Biochemist: The target is a LAGLIDADG homing endonuclease from Araneoidea, or possibly one domain of it: MNEKEKRGLAELLGEMSVQDLIEIANLTTNHLAKYDVGVRSNVVINDIIENASTSSEILHRQKVLKDVLYKYLKKNGVAVKAKGRRQDYIRSCLTLWGTTDHLKIDNDENTRQTRSGRIHI

The starting nanobody, numbered sequentially along its chain, is: ELQLVESGGGLVQAGGSLTVSCAASGFTLFGSAVGWSRQAPGKERELVAAILFDFSAEYADTVKGRFTISRDNAKNTLYLQMNSLKPEDTAMYYCAKIRSVVSGRADYWGQGTQVTVSG

Computed backbone of the complex, before any changes:
Amino acid sequence: MNEKEKRGLAELLGEMSVQDLIEIANLTTNHLAKYDVGVRSNVVINDIIENASTSSEILHRQKVLKDVLYKYLKKNGVAVKAKGRRQDYIRSCLTLWGTTDHLKIDNDENTRQTRSGRIHI
Amino acid sequence: ELQLVESGGGLVQAGGSLTVSCAASGFTLFGSAVGWSRQAPGKERELVAAILFDFSAEYADTVKGRFTISRDNAKNTLYLQMNSLKPEDTAMYYCAKIRSVVSGRADYWGQGTQVTVSG
């Protein structure tokens, strides 16, 4: 991940509960780290960021809800539809951080918008 | 080639102070999680201090308030200032590029610098 990805992903994850962050971290670290009650969110976020292969991998986790993505994008001045698709919000995050599969202009949809069977995770 | 070279270890009396350094080459310390681990004879290696990707510092409870981690990005060098040293702080101190703060896993380790606290 580039530095803009790391900072953006950390800010996004900072909106989440520590319980949801731990679930993501368990998967991202292959359960090699053990997170005790009372662990601070920034420590869990650091482990997610340092062990993730891509930011896209993390954004596609079930605990990264559409509302979290939307709120993050709005906070960062990105024009997004209030009734947008989760996949479109994910692509907007990746575009904001300068990480896209292709150099395509995306106003509404992109190559990652199809549900499931076309996504590399 | 990635290298981490620790220095500044030595013998110090209990209650004394010591600073250890780590020069990094082959990668930039800035923007990475980096830190110090120590291993005493017969004990497991433990993470004692880290600077996270967000520049915040984390410390083991056993050293909190006594140790200070810092980084000089221009020199690509990591420091550990150790104050109020105790015999229990006697260990080999390793600089590391940290993979997980919680588990203490690292991508790279240095060769270590010995700190011995007498008294």

Structural biologist: Every structure and effect on binding here is computed, not measured.

Biochemist: What do L52M, D54Y and S103G do in the first round?

Structural biologist: In the binder's CDR2, Leu52 rests on target Asn42, Val43 and Asn46, and Asp54 grazes Asn42; its CDR3 Ser103 meets target Ala33. The variant ranks lower, so the starting design remains the parent. No reliable pose emerges, and no single change can be blamed.

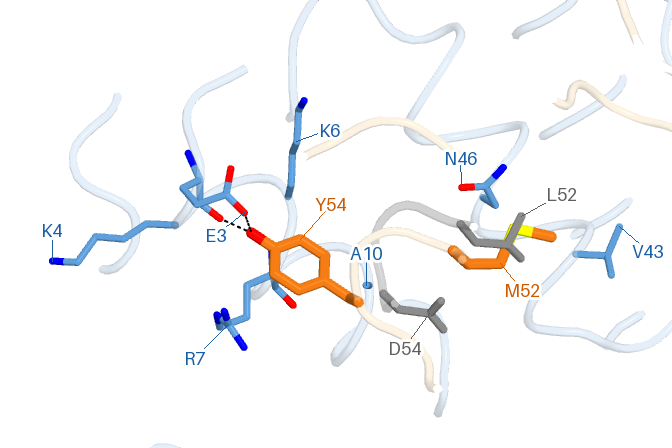
D54Y and L52M, with old side chains gray, new ones orange, and target residues, including Arg7, Val43 and Asn46, blue. Only one of the repeated predictions is pictured each time, with dashes for its possible hydrogen bonds; the text counts only contacts that most of the models share.

Biochemist: What about V102R?

Structural biologist: Val102, in CDR3, lies against target Ala33 and Tyr35. With arginine, the design is predicted to bind worse. Its placement is uncertain, but a long, charged side chain may suit this partly nonpolar patch poorly.

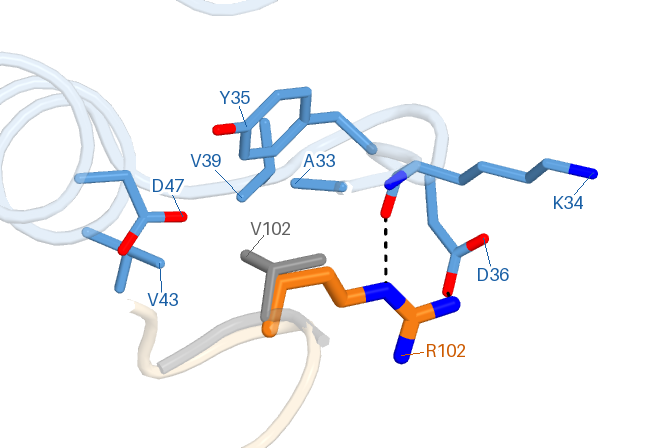
V102R with target Ala33, Tyr35 and Asp47.

Biochemist: And A33S, in the binder's CDR1?

Structural biologist: That alanine touches target Glu50. Predicted affinity is higher, and A33S is carried forward. Serine keeps the contact and hydrogen-bonds to target Asn46 and Glu50, with a backbone bond to Glu50 too. Its small hydroxyl probably satisfies these polar helix residues, outweighing the contacts that binder Leu52 and Glu58 lose with target Asn42.

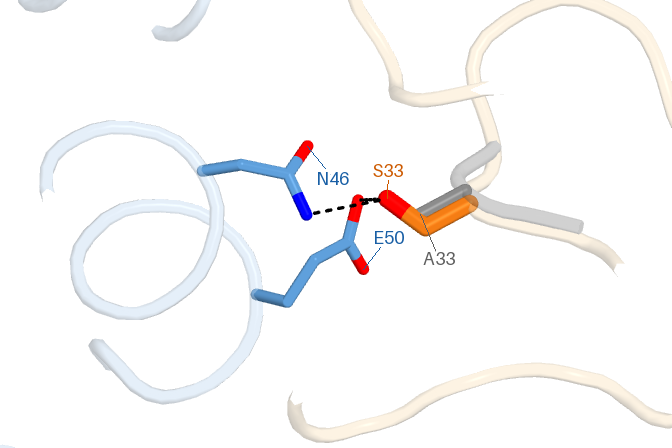
A33S with target Asn46 and Glu50.

Biochemist: How do L52K, F55N and S100F fare together?

Structural biologist: Binder Leu52 sits on target Val43 and Asn46, and Phe55 brushes target Arg7. Binder Ser100 touches target Leu32 and hydrogen-bonds to Asp47. This combination is expected to be a much weaker binder. Without a dependable pose, lost packing and a lost hydrogen bond are only possible causes.

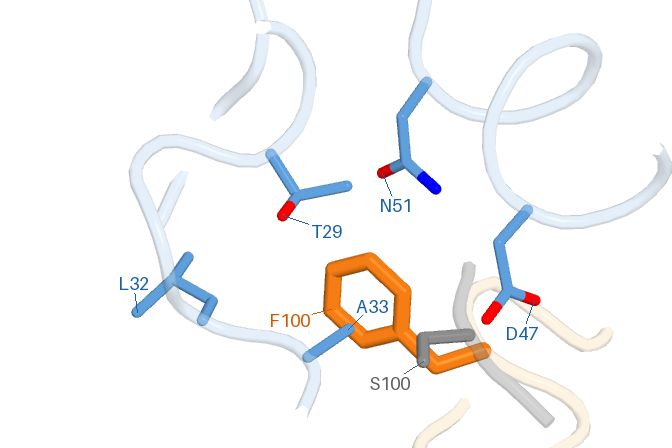
S100F with target Leu32, Asp47 and Asn51.

Biochemist: What happens with D54H?

Structural biologist: Binder Asp54 only just reaches target Asn42. By the model, the variant is less likely to bind. Histidine makes no consistent contact with the target, so the contacts leave this unexplained.

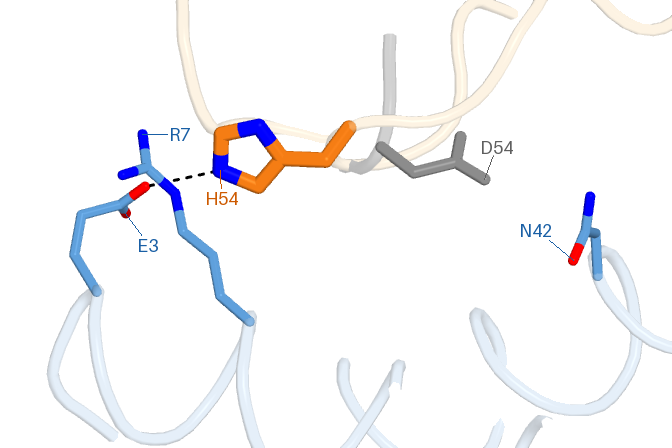
D54H with target Glu3, Arg7 and Asn42.

Biochemist: And F30E, F53D and R99L?

Structural biologist: In CDR1, Phe30 skims target Arg7. In CDR2, Phe53 lies across target Lys6, Ala10, Ile45, Asn46 and Ile49, with a backbone hydrogen bond to Asn46. In CDR3, Arg99 touches target Leu32 and Asn51, hydrogen-bonding to the latter. The trio ranks far lower and cannot be placed reliably. Putting aspartate against nonpolar residues could be costly, though its effect isn't isolated.

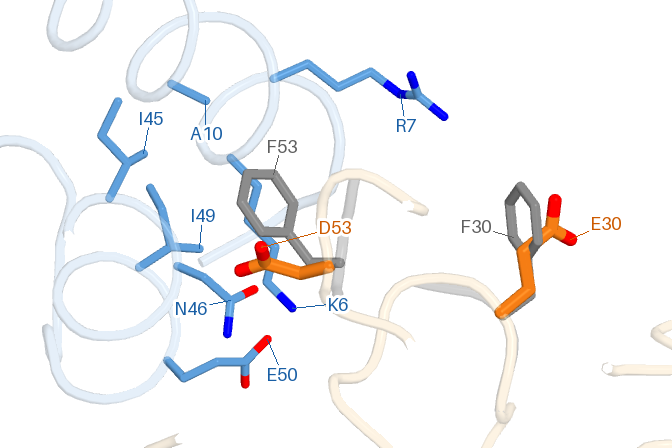
F53D and F30E, laid onto the parent's pose, with target Arg7, Ile45 and Ile49.

Biochemist: What comes of L52G, E58Y and R105K?

Structural biologist: Binder Leu52 covers target Val43 and Asn46. Framework Glu58 forms a salt bridge with target Arg40 and touches Val43, while CDR3 Arg105 leans on target Leu32. Predicted affinity is far lower. The pose is unresolved, but removing both leucine's bulk and the salt bridge plausibly contributes.

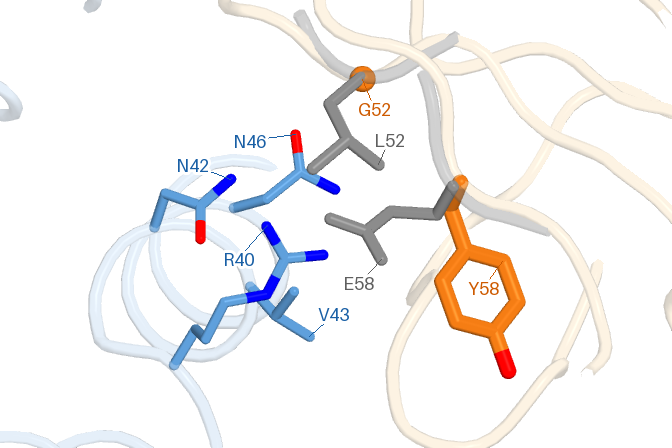
E58Y and L52G, laid onto the parent's pose, with target Arg40, Val43 and Asn46.

Biochemist: How about F53L?

Structural biologist: Binder Phe53 spans from target Lys6 and Ala10 to Ile45, Asn46 and Ile49. The leucine version is predicted to bind far better and becomes the parent. Leu53 keeps the backbone bond to target Asn46 and nestles against Asn46, Ile49 and now Glu50, giving up the others. A smaller hydrophobic side chain may fit this helix more comfortably than the ring, although the contacts alone don't explain so large a gain.

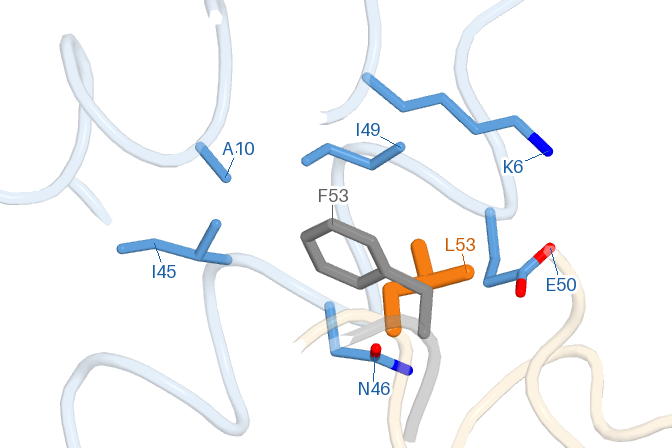
F53L with target Lys6, Ala10, Asn46, Ile49 and Glu50.

Biochemist: What does V102A do?

Structural biologist: Binder Val102 still contacts target Ala33 and Tyr35. Predicted affinity is about the same, so the parent keeps valine. The new alanine retains only Tyr35, suggesting that the other contact is dispensable.

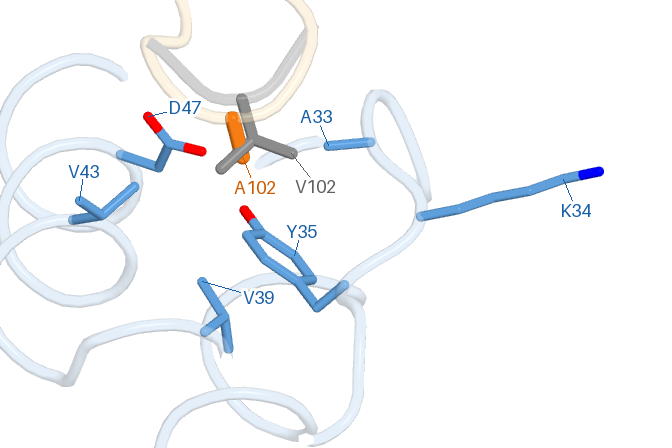
V102A with target Ala33 and Tyr35.

Biochemist: And V102D?

Structural biologist: It replaces the same valine beside target Ala33 and Tyr35, and the design ranks far lower. Aspartate keeps Tyr35 just as alanine does, so charge is the likelier cause. A carboxylate is costly to shield from water and may be repelled by nearby target Asp47.

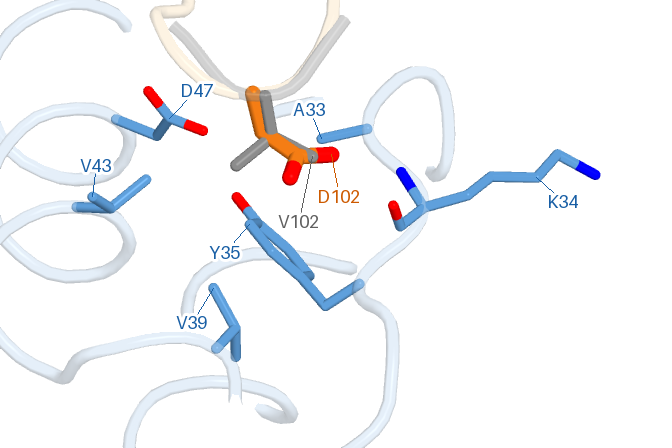
V102D with target Ala33, Tyr35 and Asp47.

Biochemist: What follows from S33E?

Structural biologist: Binder Ser33 hydrogen-bonds to target Asn46 and Glu50. With glutamate, the model makes binding far less likely. There is no trustworthy pose, but a longer, acidic side chain would probably crowd this spot and repel Glu50.

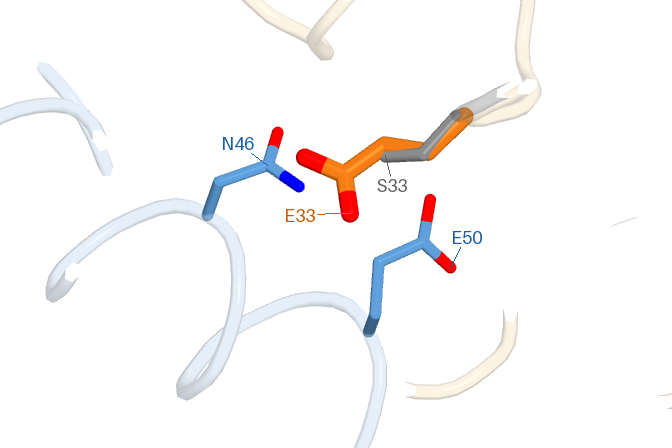
S33E, laid onto the parent's pose, with target Asn46 and Glu50.

Biochemist: How does S100G fare?

Structural biologist: Binder Ser100 touches target Leu32 and hydrogen-bonds to Asp47. The variant is expected to be a much weaker binder. Glycine merely grazes target Asn46, Asp47 and Glu50, and binder Ser103 loses target Ala33. The missing hydroxyl likely matters, and glycine may also loosen the loop.

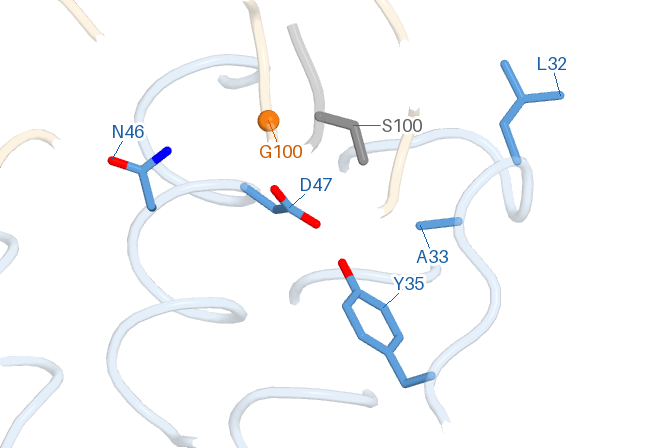
S100G with target Leu32, Ala33 and Asp47.

Biochemist: And R105Y?

Structural biologist: Binder Arg105 rests against target Leu32. The variant ranks about level with the parent and isn't kept. Tyrosine makes the same contact, so the positive charge seems unnecessary.

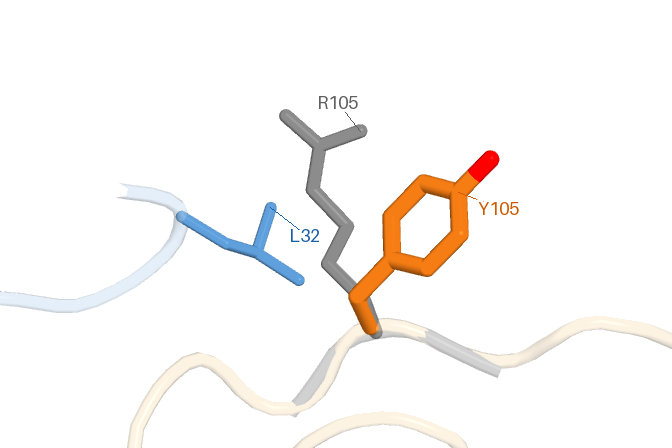
R105Y with target Leu32.

Biochemist: What about R99H?

Structural biologist: Binder Arg99 lies against target Asn51 and makes a backbone hydrogen bond to it. With histidine, the design is predicted to bind far worse. Yet both contacts survive, and another hydrogen bond to Asn51 appears, so the contacts don't account for the drop.

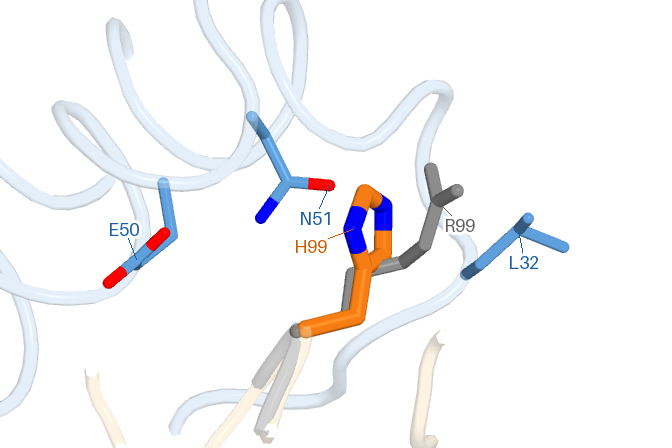
R99H with target Leu32, Glu50 and Asn51.

Biochemist: What do I98L, V102A and R105V do together?

Structural biologist: All are in CDR3: Ile98 brushes target Glu50, Val102 meets target Ala33 and Tyr35, and Arg105 meets target Leu32. This design is expected to be a stronger binder, and all three changes enter the parent. Leu98 and Val105 keep their predecessors' contacts. Ala102 retains Tyr35, drops target Ala33 and adds a backbone hydrogen bond to target Asp47, while binder Leu52 regains target Asn42. The loop may seat better, but no one change earns the credit, and V102A alone makes little difference.

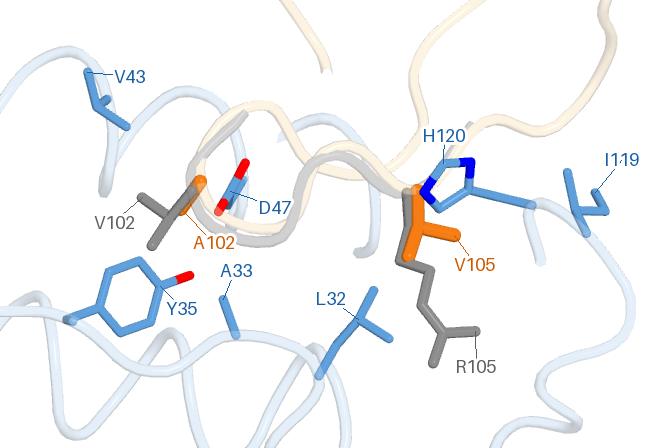
V102A and R105V, with the old binder laid onto the new pose, beside target Leu32, Tyr35 and Asp47.

Biochemist: And the round with E58L, R99Y and S100F?

Structural biologist: Binder Glu58 pairs with target Arg40, Arg99 bonds to target Asn51, and Ser100 bonds to target Asp47. Predicted affinity is much lower. Leu58 scarcely reaches target Val43, Tyr99 keeps the Asn51 contacts, and Phe100 spreads over target Thr29, Leu32, Ala33 and Asn51. Binder Asp54 gains a hydrogen bond to target Asn42, but binder Val101 and Ser103 lose their packing. The added contacts apparently cannot make up for that and the lost bonds to Arg40 and Asp47.

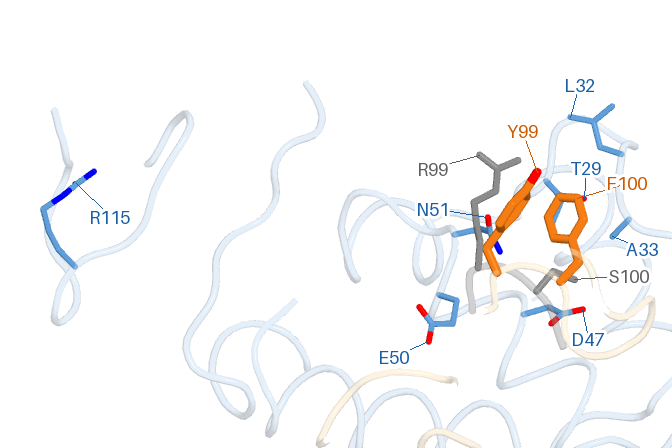
R99Y and S100F with target Thr29, Leu32, Asp47 and Asn51.

Biochemist: What happens with L52A?

Structural biologist: Binder Leu52 covers target Asn42, Val43 and Asn46. The alanine variant ranks far lower. It keeps only a glancing contact with Asn46, the pose shifts, and binder Ser103 loses target Leu32. Leucine's bulk probably helps hold the nanobody in position on the helix.

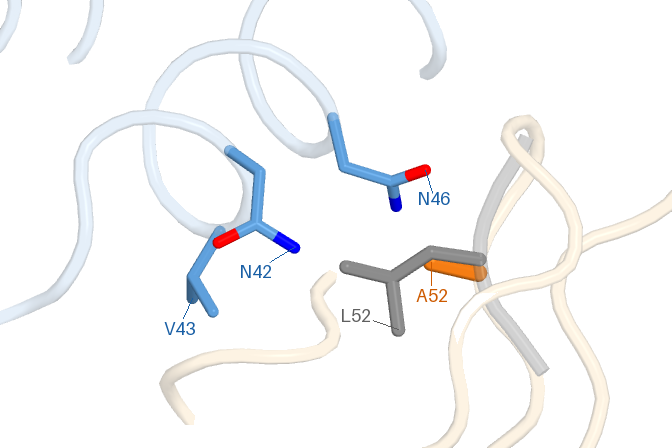
L52A with target Asn42, Val43 and Asn46.

Biochemist: Which design is best overall?

Structural biologist: The one carrying A33S, F53L, I98L, V102A and R105V. It ranks far higher than the start, and its interface is predicted with confidence: ELQLVESGGGLVQAGGSLTVSCAASGFTLFGSSVGWSRQAPGKERELVAAILLDFSAEYADTVKGRFTISRDNAKNTLYLQMNSLKPEDTAMYYCAKLRSVASGVADYWGQGTQVTVSG

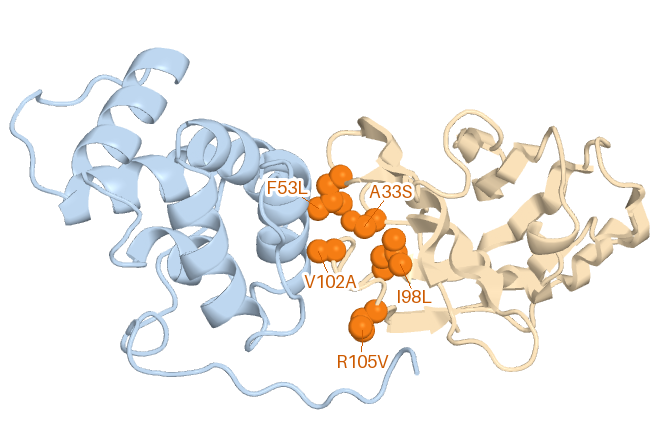
The final complex, with the target pale blue, the binder pale orange and side chains that differ from the start as orange spheres.

Biochemist: So what does this target want from a binder?

Structural biologist: The predictions favor a close fit to the target's helix from Asn42 to Asn51 and the loop bearing Leu32 and Tyr35. Against the helix, they favor leucine at binder positions 52 and 53: alanine seems too small at the first, and phenylalanine a poorer fit at the second. They also favor small hydrogen-bonding side chains, with Ser33 reaching target Asn46 and Glu50, and Ser100 reaching target Asp47.

Binder Arg99 is preferred over histidine for unclear reasons. The salt bridge from Glu58 to target Arg40 looks worth keeping, though it is only removed alongside other changes. Toward the target's loop, binder position 102 suits a small nonpolar residue, while 105 tolerates varied side chains that reach Leu32.

The predictions disfavor either charge at binder position 102, glutamate at 33, glycine at 100 and histidine at 54. Extra contacts alone are no assurance of higher predicted affinity.